Walking through the substitutions in a minibinder against a DUF2507 domain-containing protein

The target is a DUF2507 domain-containing protein from Bacillaceae.

Target sequence: MSDLTSLEEKTQVESDPLTVPAYGYELIREILIPELLGRDTPDLLYWAGKRIARLFPLNAVEEAYAFFQKVGWGNLEVVKQTKNEIIYQLSSELIEKRLKEKGKCTFQLEAGYLAQQYEQTKKVIAEAFEDPKRKEKKVTITVRWDSKDPIEE

Starting binder sequence: DDRYERFFFEVDREDGSDEPVGVVVRRIRPDDEDDTDGVEFDPDYLELRATYFDRRGRIRARHLRVPKRELRSIRRELRRQVRELVRQ

A model of the two together, with the target as the first chain:
Amino acid sequence: MSDLTSLEEKTQVESDPLTVPAYGYELIREILIPELLGRDTPDLLYWAGKRIARLFPLNAVEEAYAFFQKVGWGNLEVVKQTKNEIIYQLSSELIEKRLKEKGKCTFQLEAGYLAQQYEQTKKVIAEAFEDPKRKEKKVTITVRWDSKDPIEE
Amino acid sequence: DDRYERFFFEVDREDGSDEPVGVVVRRIRPDDEDDTDGVEFDPDYLELRATYFDRRGRIRARHLRVPKRELRSIRRELRRQVRELVRQ
Repeated sequence: MSDLTSLEEKTQVESDPLTVPAYGYELIREILIPELLGRDTPDLLYWAGKRIARLFPLNAVEEAYAFFQKVGWGNLEVVKQTKNEIIYQLSSELIEKRLKEKGKCTFQLEAGYLAQQYEQTKKVIAEAFEDPKRKEKKVTITVRWDSKDPIEE
Repeated sequence: DDRYERFFFEVDREDGSDEPVGVVVRRIRPDDEDDTDGVEFDPDYLELRATYFDRRGRIRARHLRVPKRELRSIRRELRRQVRELVRQ
């Protein structure tokens, strides 16, 4: 009763990936969303990033690299890791272009996503902080966690 | 140091929903352009802005504060204030 018909069907799925113009992607991300959410856009995107991580939970935080590629958020690389902190560098052609523009842009969506994935995979309280590096045309994202709560009971 | 710059809380709703309310809390300073109109900064307090969606799906932003002498319990204190905000 098992149907072993095929690895062939699985390989066929990859032959024609669906794509869209980068301008349409950027129109939604950098124009439409800020227009709809207003001045609180960065905080709300942090919130939304956490929501996305809950909808698409990872089994391990290392799977975030593939997710970032899949959704067009860019190339995520570890720069430094310490006991309670990991520092990523995020880059892409879209990020480079955003950082060349004089207008504001935010990477709180990606930060909130990473914070939540650390929180749910490692069972810790985690927050993330983005730091756009305009000279380097990249973004630093720091995820910091702390298993200690104030003991006030 | 950035330990007091941002917090995230999830608060249960009373309406039978299983979906908690997520609240982003961010420190604000006098030189922030967007969020400080009408805020009276006191050097003895840490000033923060809470942002969330209310029961009707509307964006809400509220000012919170914590005495700087109580920063050791800041997460507990902010959670209490956030629960009160969401309850309203």

All the structures and outcomes described here came from computation, and none was measured in an experiment.

The first mutant carried two substitutions on the binder's first strand: glutamine in place of Arg6 and tyrosine in place of Phe8. Together they were predicted to be beneficial, and both were carried forward into the new parent. Arg6 had lain against the target's Tyr46 and hydrogen-bonded to the backbone of the target's Ala128. Gln6 kept both contacts and added a hydrogen bond to the target's Gln108. Tyr8 still rested on the target's Trp47 and Lys50, though the backbone hydrogen bond from position 8 to the target's Glu127 was no longer seen. The extra polar contact at Gln6 may have helped, but the pair was tested together, so neither substitution can claim the gain.

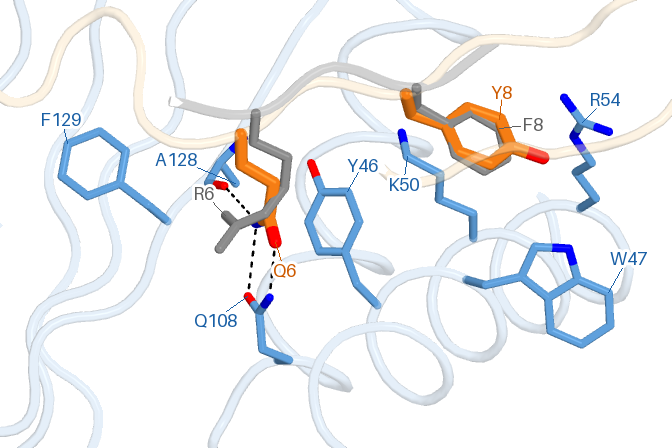
Glutamine in place of Arg6 and tyrosine in place of Phe8, with the old side chains in gray, the new ones in orange, and target residues including Tyr46, Trp47, Lys50, Gln108 and Ala128 in blue. Only one of the repeated predictions is pictured each time, with dashes for its possible hydrogen bonds; the description keeps to bonds found in a majority of the models.

The next mutant had arginine in place of Gln6, back to the starting residue, and leucine in place of Arg26 on the second strand. It was predicted to be strongly deleterious, and the parent was kept. In the parent, Arg26 formed a salt bridge with the target's Asp43. Leucine has no charge and could not replace that pairing, which probably contributed to the loss. The mutant could not be placed on the target with any confidence, so its own contacts cannot be read, and the share owed to Arg6 remains open.

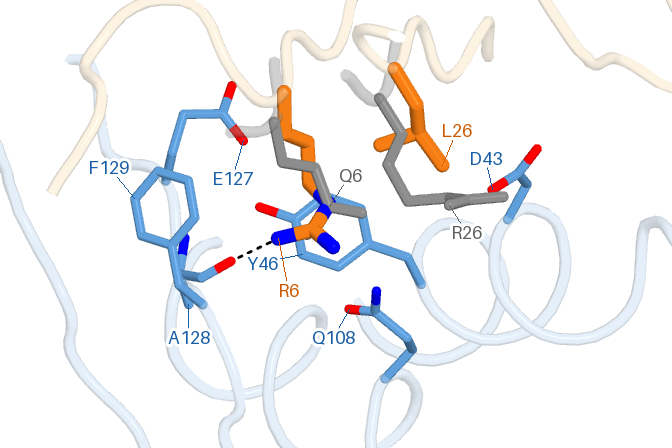
Arginine in place of Gln6 and leucine in place of Arg26, near the target's Asp43, Tyr46, Gln108, Glu127, Ala128 and Phe129.

Another mutant combined glutamate in place of Asp34, in a loop, with leucine in place of Ile59 on the fourth strand. It was predicted to be deleterious, and neither substitution was kept. Asp34 had made a backbone hydrogen bond to the target's Arg39 and a salt bridge with the target's Lys104. Glu34 kept the first but lost the second, despite carrying the same charge. Leu59 touched the same target residues as Ile59 had, Asp40 and Leu44, while the binder's unchanged Thr51 lost its contact with Leu44. The lost salt bridge, with nothing gained in its place, is a plausible cause, though the pairing leaves this unproven.

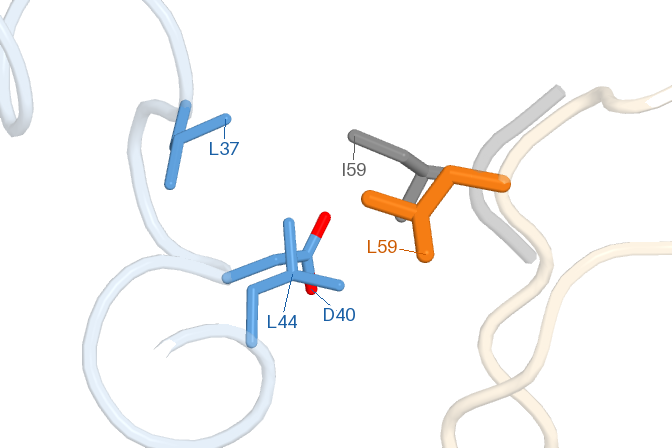
Leucine in place of Ile59, beside the target's Leu37, Asp40 and Leu44.

In the same loop, a mutant carried valine in place of Glu33 and tyrosine in place of Asp34. The pair was predicted to be beneficial, and both residues joined the parent. Glu33 had made no lasting contact with the target, whereas Val33 settled against the target's Lys104. Tyr34 gave up the aspartate's salt bridge with Lys104 and its backbone hydrogen bond to Arg39, and instead lay against the target's Pro42 and Lys104. A large aromatic side chain offers more surface to a proline and to the carbon chain of a lysine, which may have outweighed the lost charge pairing. Which of the two substitutions mattered more was not tested.

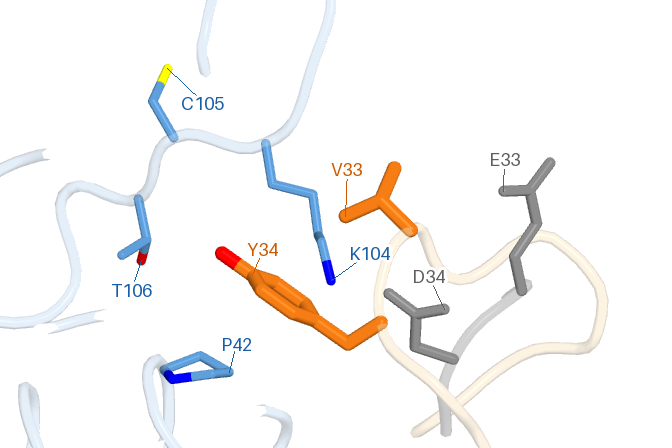
Tyrosine in place of Asp34 and valine in place of Glu33, near the target's Pro42, Lys104, Cys105 and Thr106.

A further mutant had phenylalanine in place of Tyr34 and histidine in place of Thr51, which sits on the third strand. It was predicted to be strongly deleterious and was dropped. In the parent, Thr51 hydrogen-bonded to the target's Asp43 and also touched Leu44. Histidine is considerably bulkier than threonine and may not have fitted in that spot. Phenylalanine differs from tyrosine only in lacking the hydroxyl group, and the parent's contacts showed no hydrogen bond from that group to the target. With no reliable placement for the mutant, the two effects cannot be separated.

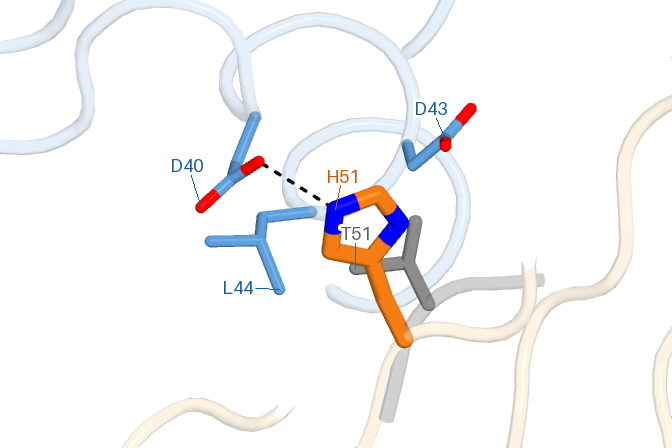
Histidine in place of Thr51, near the target's Asp40, Asp43 and Leu44.

Next came phenylalanine in place of Tyr8, restoring the starting residue, together with isoleucine in place of Thr51. This mutant was predicted to be strongly deleterious, and the parent stood. Phe8 kept the contact with the target's Lys50 and the backbone hydrogen bond to Glu127, and even regained contact with Trp47. Ile51 still touched the target's Asp43 and Leu44 but lost the hydrogen bond to Asp43. A greasy side chain beside an acidic residue is a poor exchange for one that can hydrogen-bond, so Ile51 may explain part of the drop. The contacts at position 8 do not account for any of it.

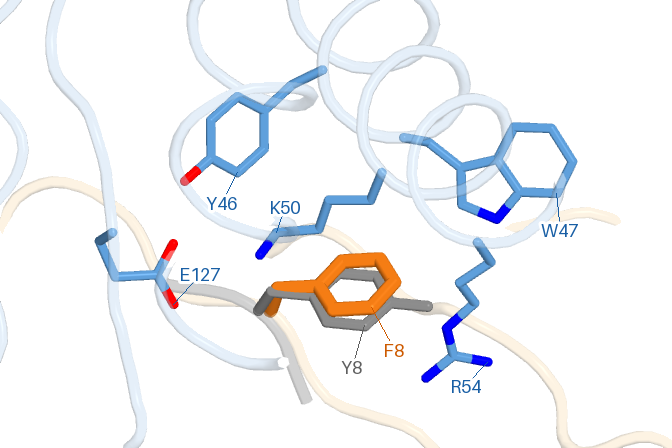
Phenylalanine in place of Tyr8, near the target's Tyr46, Trp47, Lys50, Arg54 and Glu127.

One mutant shortened two side chains, with serine in place of Gln6 and alanine in place of Arg49 on the third strand. It was predicted to be strongly deleterious and was not kept. Gln6 had touched the target's Tyr46 and hydrogen-bonded to both Gln108 and the backbone of Ala128. Arg49 had formed salt bridges with the target's Asp40 and Asp43, although it also sat close to the like-charged Arg39. Alanine has no charge with which to answer the two aspartates, and serine is much shorter than glutamine. Either change could have hurt, and the uncertain placement of the mutant leaves the balance unknown.

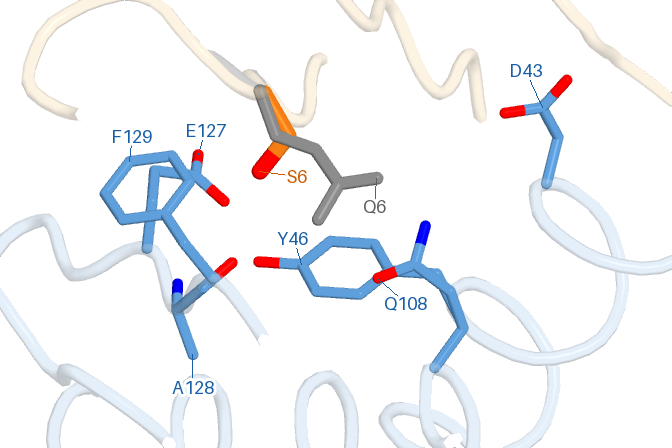
Serine in place of Gln6, laid onto the earlier design's pose, near the target's Asp43, Tyr46, Gln108, Glu127, Ala128 and Phe129.

The following mutant had aspartate in place of Glu10, on the first strand, and leucine in place of Arg75, on the first helix. It was predicted to be strongly deleterious, so the parent did not change. Glu10 had held a salt bridge with the target's Arg54, and Arg75 had lain against the target's Ile125. Aspartate keeps the negative charge but is one carbon shorter, so it may have reached Arg54 less well. Leucine removed a positive charge. No dependable pose was available to show what either new residue did.

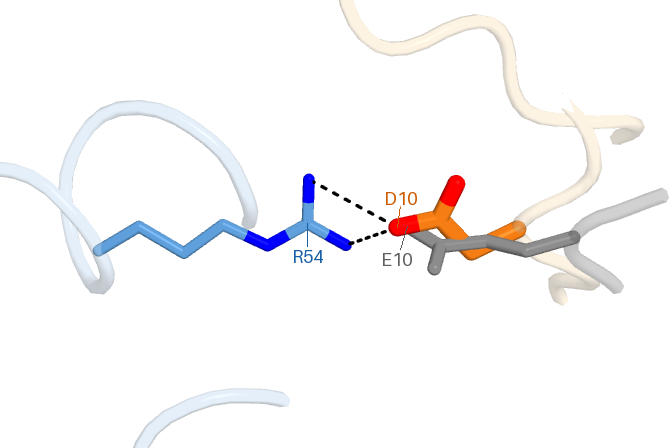
Aspartate in place of Glu10, facing the target's Arg54.

A single substitution came next: phenylalanine in place of Val11, on the first strand. It was predicted to be beneficial and was carried forward. Neither Val11 nor Phe11 had any lasting contact with the target, so the gain did not come from a new touch at this position. Elsewhere, the binder's Tyr34 gained contact with the target's Thr106 and Thr51 gained contact with Asp40, while Arg3 and Asp35 lost their contacts with the target's Arg144 and Arg39. Phenylalanine is larger than valine and might steady the binder itself, but the contacts do not show this.

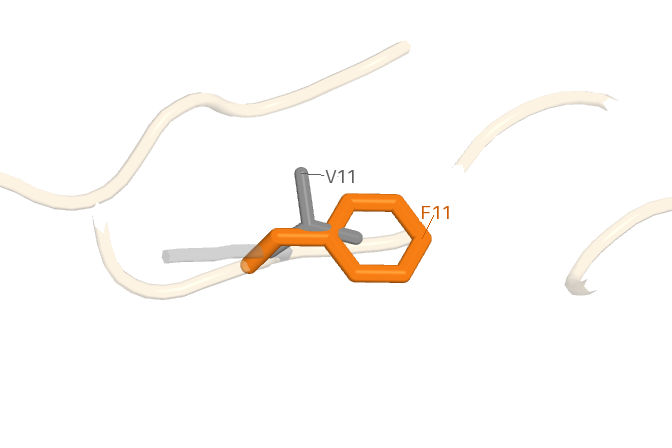
Phenylalanine in place of Val11, where no target residue is close enough to be drawn.

Two charged residues were then replaced together, with isoleucine in place of Glu10 and tryptophan in place of Arg75. The mutant was predicted to be strongly deleterious, and the parent was retained. In this parent, Glu10 paired with the target's Arg54, and Arg75 formed a salt bridge with the target's Glu127. Neither isoleucine nor tryptophan carries a charge, so both pairings would have been lost, a likely reason for the fall. The mutant's pose was too uncertain to check this directly or to divide the blame.

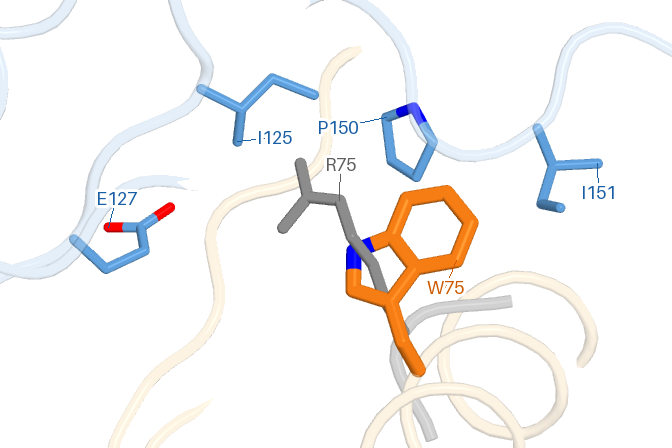
Tryptophan in place of Arg75, near the target's Ile125, Glu127, Pro150 and Ile151.

Phenylalanine in place of Tyr34 appeared again, this time with phenylalanine in place of Ala61 on the fourth strand. The mutant was predicted to be strongly deleterious, and neither residue was adopted. Tyr34 had been in contact with the target's Pro42, Lys104 and Thr106, while Ala61 had only grazed the target's Asp40. Phenylalanine is far larger than alanine and puts a nonpolar ring near an acidic residue, which may have been unfavorable. What the missing hydroxyl at position 34 cost cannot be told from this pair.

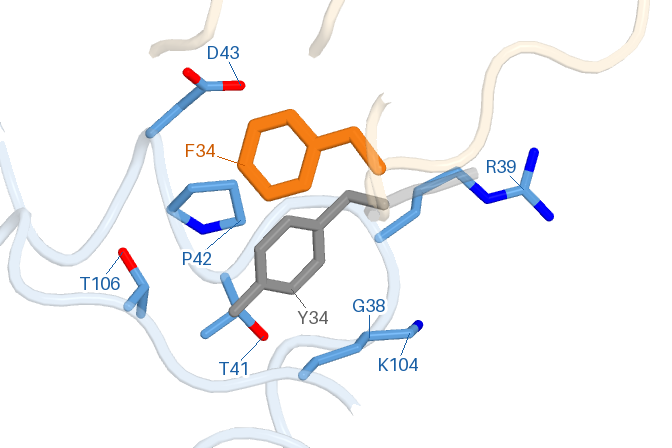
Phenylalanine in place of Tyr34, laid onto the earlier design's pose, near the target's Gly38, Arg39, Thr41, Pro42, Asp43, Lys104 and Thr106.

Proline in place of Glu47, on the third strand, was tested alone. It was predicted to be deleterious, and Glu47 stayed. Neither residue made a lasting contact with the target, and the only listed change was a gained contact between the binder's Asp35 and the target's Arg39. The interface therefore does not explain the result. Proline is rigid and lacks the backbone hydrogen that strands often use for pairing, so a disturbed strand is a reasonable guess.

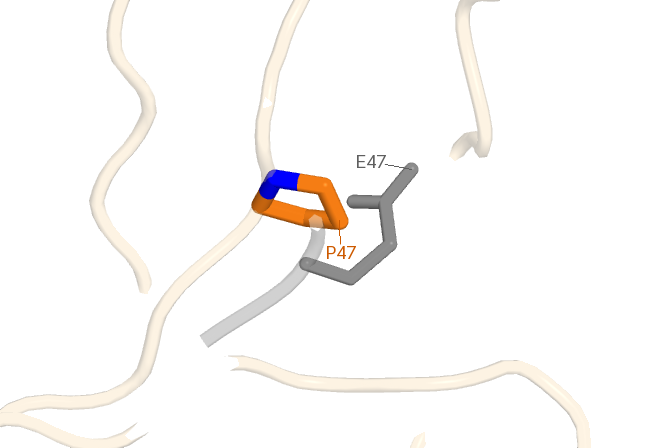
Proline in place of Glu47, where no target residue is close enough to be drawn.

Arginine in place of Gln6 returned in a mutant that also had leucine in place of Phe53, on the third strand. The combination was predicted to be strongly deleterious and was set aside. Arg6 made the same listed contacts as Gln6, with the target's Tyr46, Gln108 and the backbone of Ala128. Leu53 kept contact with the target's Trp47 but lost Leu44. Arg49 also lost its salt bridge with the target's Asp43, though that residue was unchanged. Leucine is smaller than phenylalanine and not aromatic, which may have weakened this greasy patch, but the pair leaves Arg6 under suspicion too.

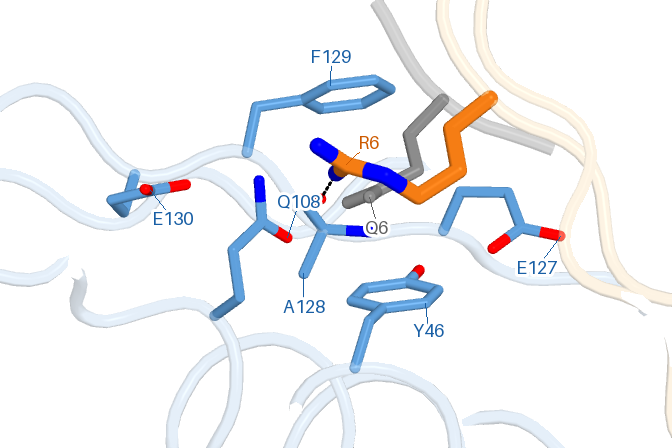
Arginine in place of Gln6, near the target's Tyr46, Gln108, Glu127, Ala128, Phe129 and Glu130.

Leucine in place of Phe53 was then paired with glutamate in place of Asp2, in the loop at the start of the chain. This mutant was likewise predicted to be strongly deleterious, and the parent held. Asp2 had formed a salt bridge and a backbone hydrogen bond with the target's Arg144 while touching Phe129. Glu2 kept only the contact with Phe129. Leu53 again lost the target's Leu44 and kept Trp47. Losing the charge pairing with Arg144 probably hurt, alongside the smaller side chain at position 53, but their shares are unknown.

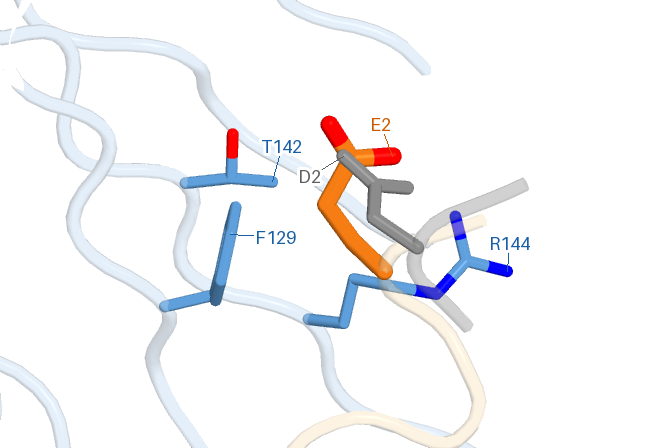
Glutamate in place of Asp2, near the target's Phe129, Thr142 and Arg144.

A mutant with arginine in place of Gln6 and glutamate in place of Val33 reversed two earlier substitutions. It was predicted to be deleterious, and Gln6 and Val33 remained. Arg6 kept all the contacts of Gln6 and added one with the target's Phe129. Glu33 lost the contact that Val33 had made with the target's Lys104, and nearby Tyr34 no longer touched Pro42 or Thr106. The binder's Asp35 also came close to the target's Asp40 and Asp43, where like charges repel. The weakened loop contacts are the likelier explanation, since those at position 6 did not shrink.

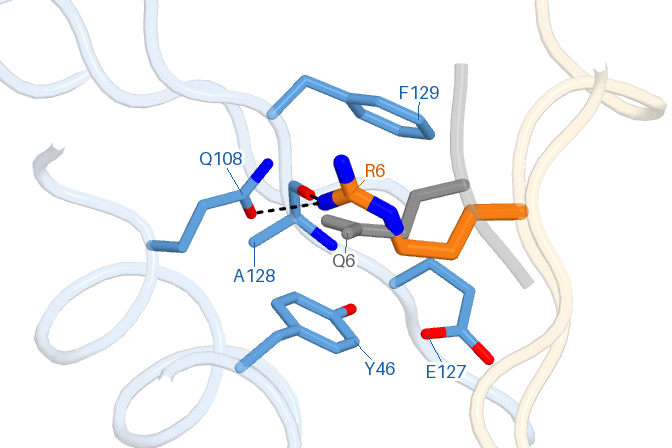
Arginine in place of Gln6, near the target's Tyr46, Gln108, Glu127, Ala128 and Phe129.

Alanine in place of Gly22, on the second strand, was another substitution made alone. It was predicted to be neutral, and the parent kept its glycine. Both residues made only a faint contact with the target's Trp47. The binder's Thr51 lost its contact with the target's Leu44, with no clear effect on the outcome. Adding one small methyl group at the edge of the contact seems to have changed little.

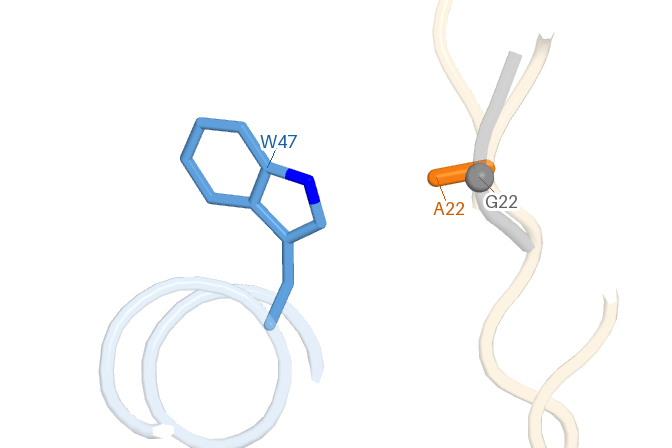
Alanine in place of Gly22, beside the target's Trp47.

The next mutant had glutamine in place of Arg49 and lysine in place of Arg76, on the first helix. It was predicted to be deleterious, and both arginines were retained. Arg49 had formed salt bridges with the target's Asp40 and Asp43. Gln49 managed a hydrogen bond to Asp43 but, being uncharged, could form neither salt bridge, which probably accounts for some of the loss. Position 76 had no lasting contact with the target before or after, so its part, if any, is not visible.

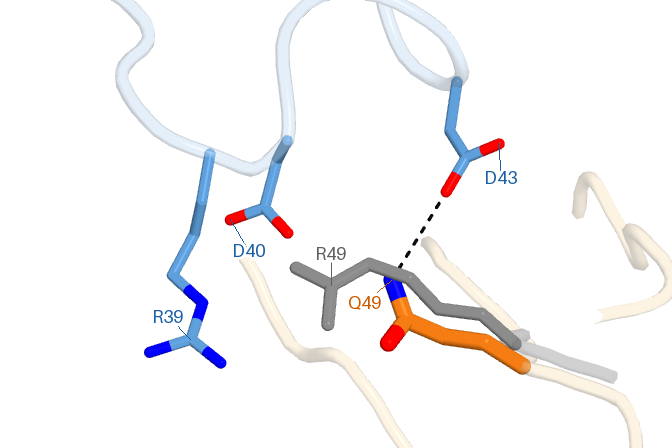
Glutamine in place of Arg49, near the target's Arg39, Asp40 and Asp43.

The best design overall was therefore the mutant that gained Phe11. It also carried Gln6, Tyr8, Val33 and Tyr34, and it was predicted to be far better than the starting design.

Final binder sequence: DDRYEQFYFEFDREDGSDEPVGVVVRRIRPDDVYDTDGVEFDPDYLELRATYFDRRGRIRARHLRVPKRELRSIRRELRRQVRELVRQ

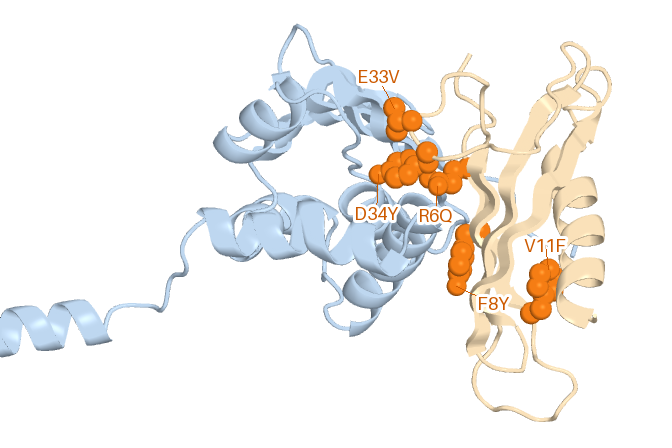
The whole final complex, with the target in pale blue, the binder in pale orange, and the side chains that differ from the start as orange spheres.

Taken together, the predictions favor a binder that answers this target's charges. Arg26 and Arg49 face the acidic Asp40 and Asp43, Glu10 faces Arg54, Asp2 faces Arg144, and Arg75 can pair with Glu127. Every substitution at these positions was predicted to be deleterious, including the two that kept the charge but lengthened or shortened the side chain. Each was made alongside another, however, so no single position's importance is settled.

Between the charges, the predictions favor the aromatic Phe53 against the target's Leu44 and Trp47, and a small side chain that can hydrogen-bond, Thr51, beside Asp43. In the loop, they favor Val33 and Tyr34 against Pro42 and Lys104. Phenylalanine at position 34 fared badly twice, both times with a second change. At position 6, glutamine was favored over arginine and serine, although arginine made the same contacts, so the reason is unclear. Tyrosine was likewise favored over phenylalanine at position 8, only in pairs and without a clear cause.

The things to avoid are uncharged replacements where a salt bridge exists, bulky or greasy residues beside the target's aspartates, and proline in the third strand at position 47. Positions away from the target matter too: Phe11 was predicted to help on its own without touching the target. Only that substitution, proline at position 47 and the neutral alanine at position 22 were tested alone, so they are the only ones whose predicted effects can be assigned to a single residue.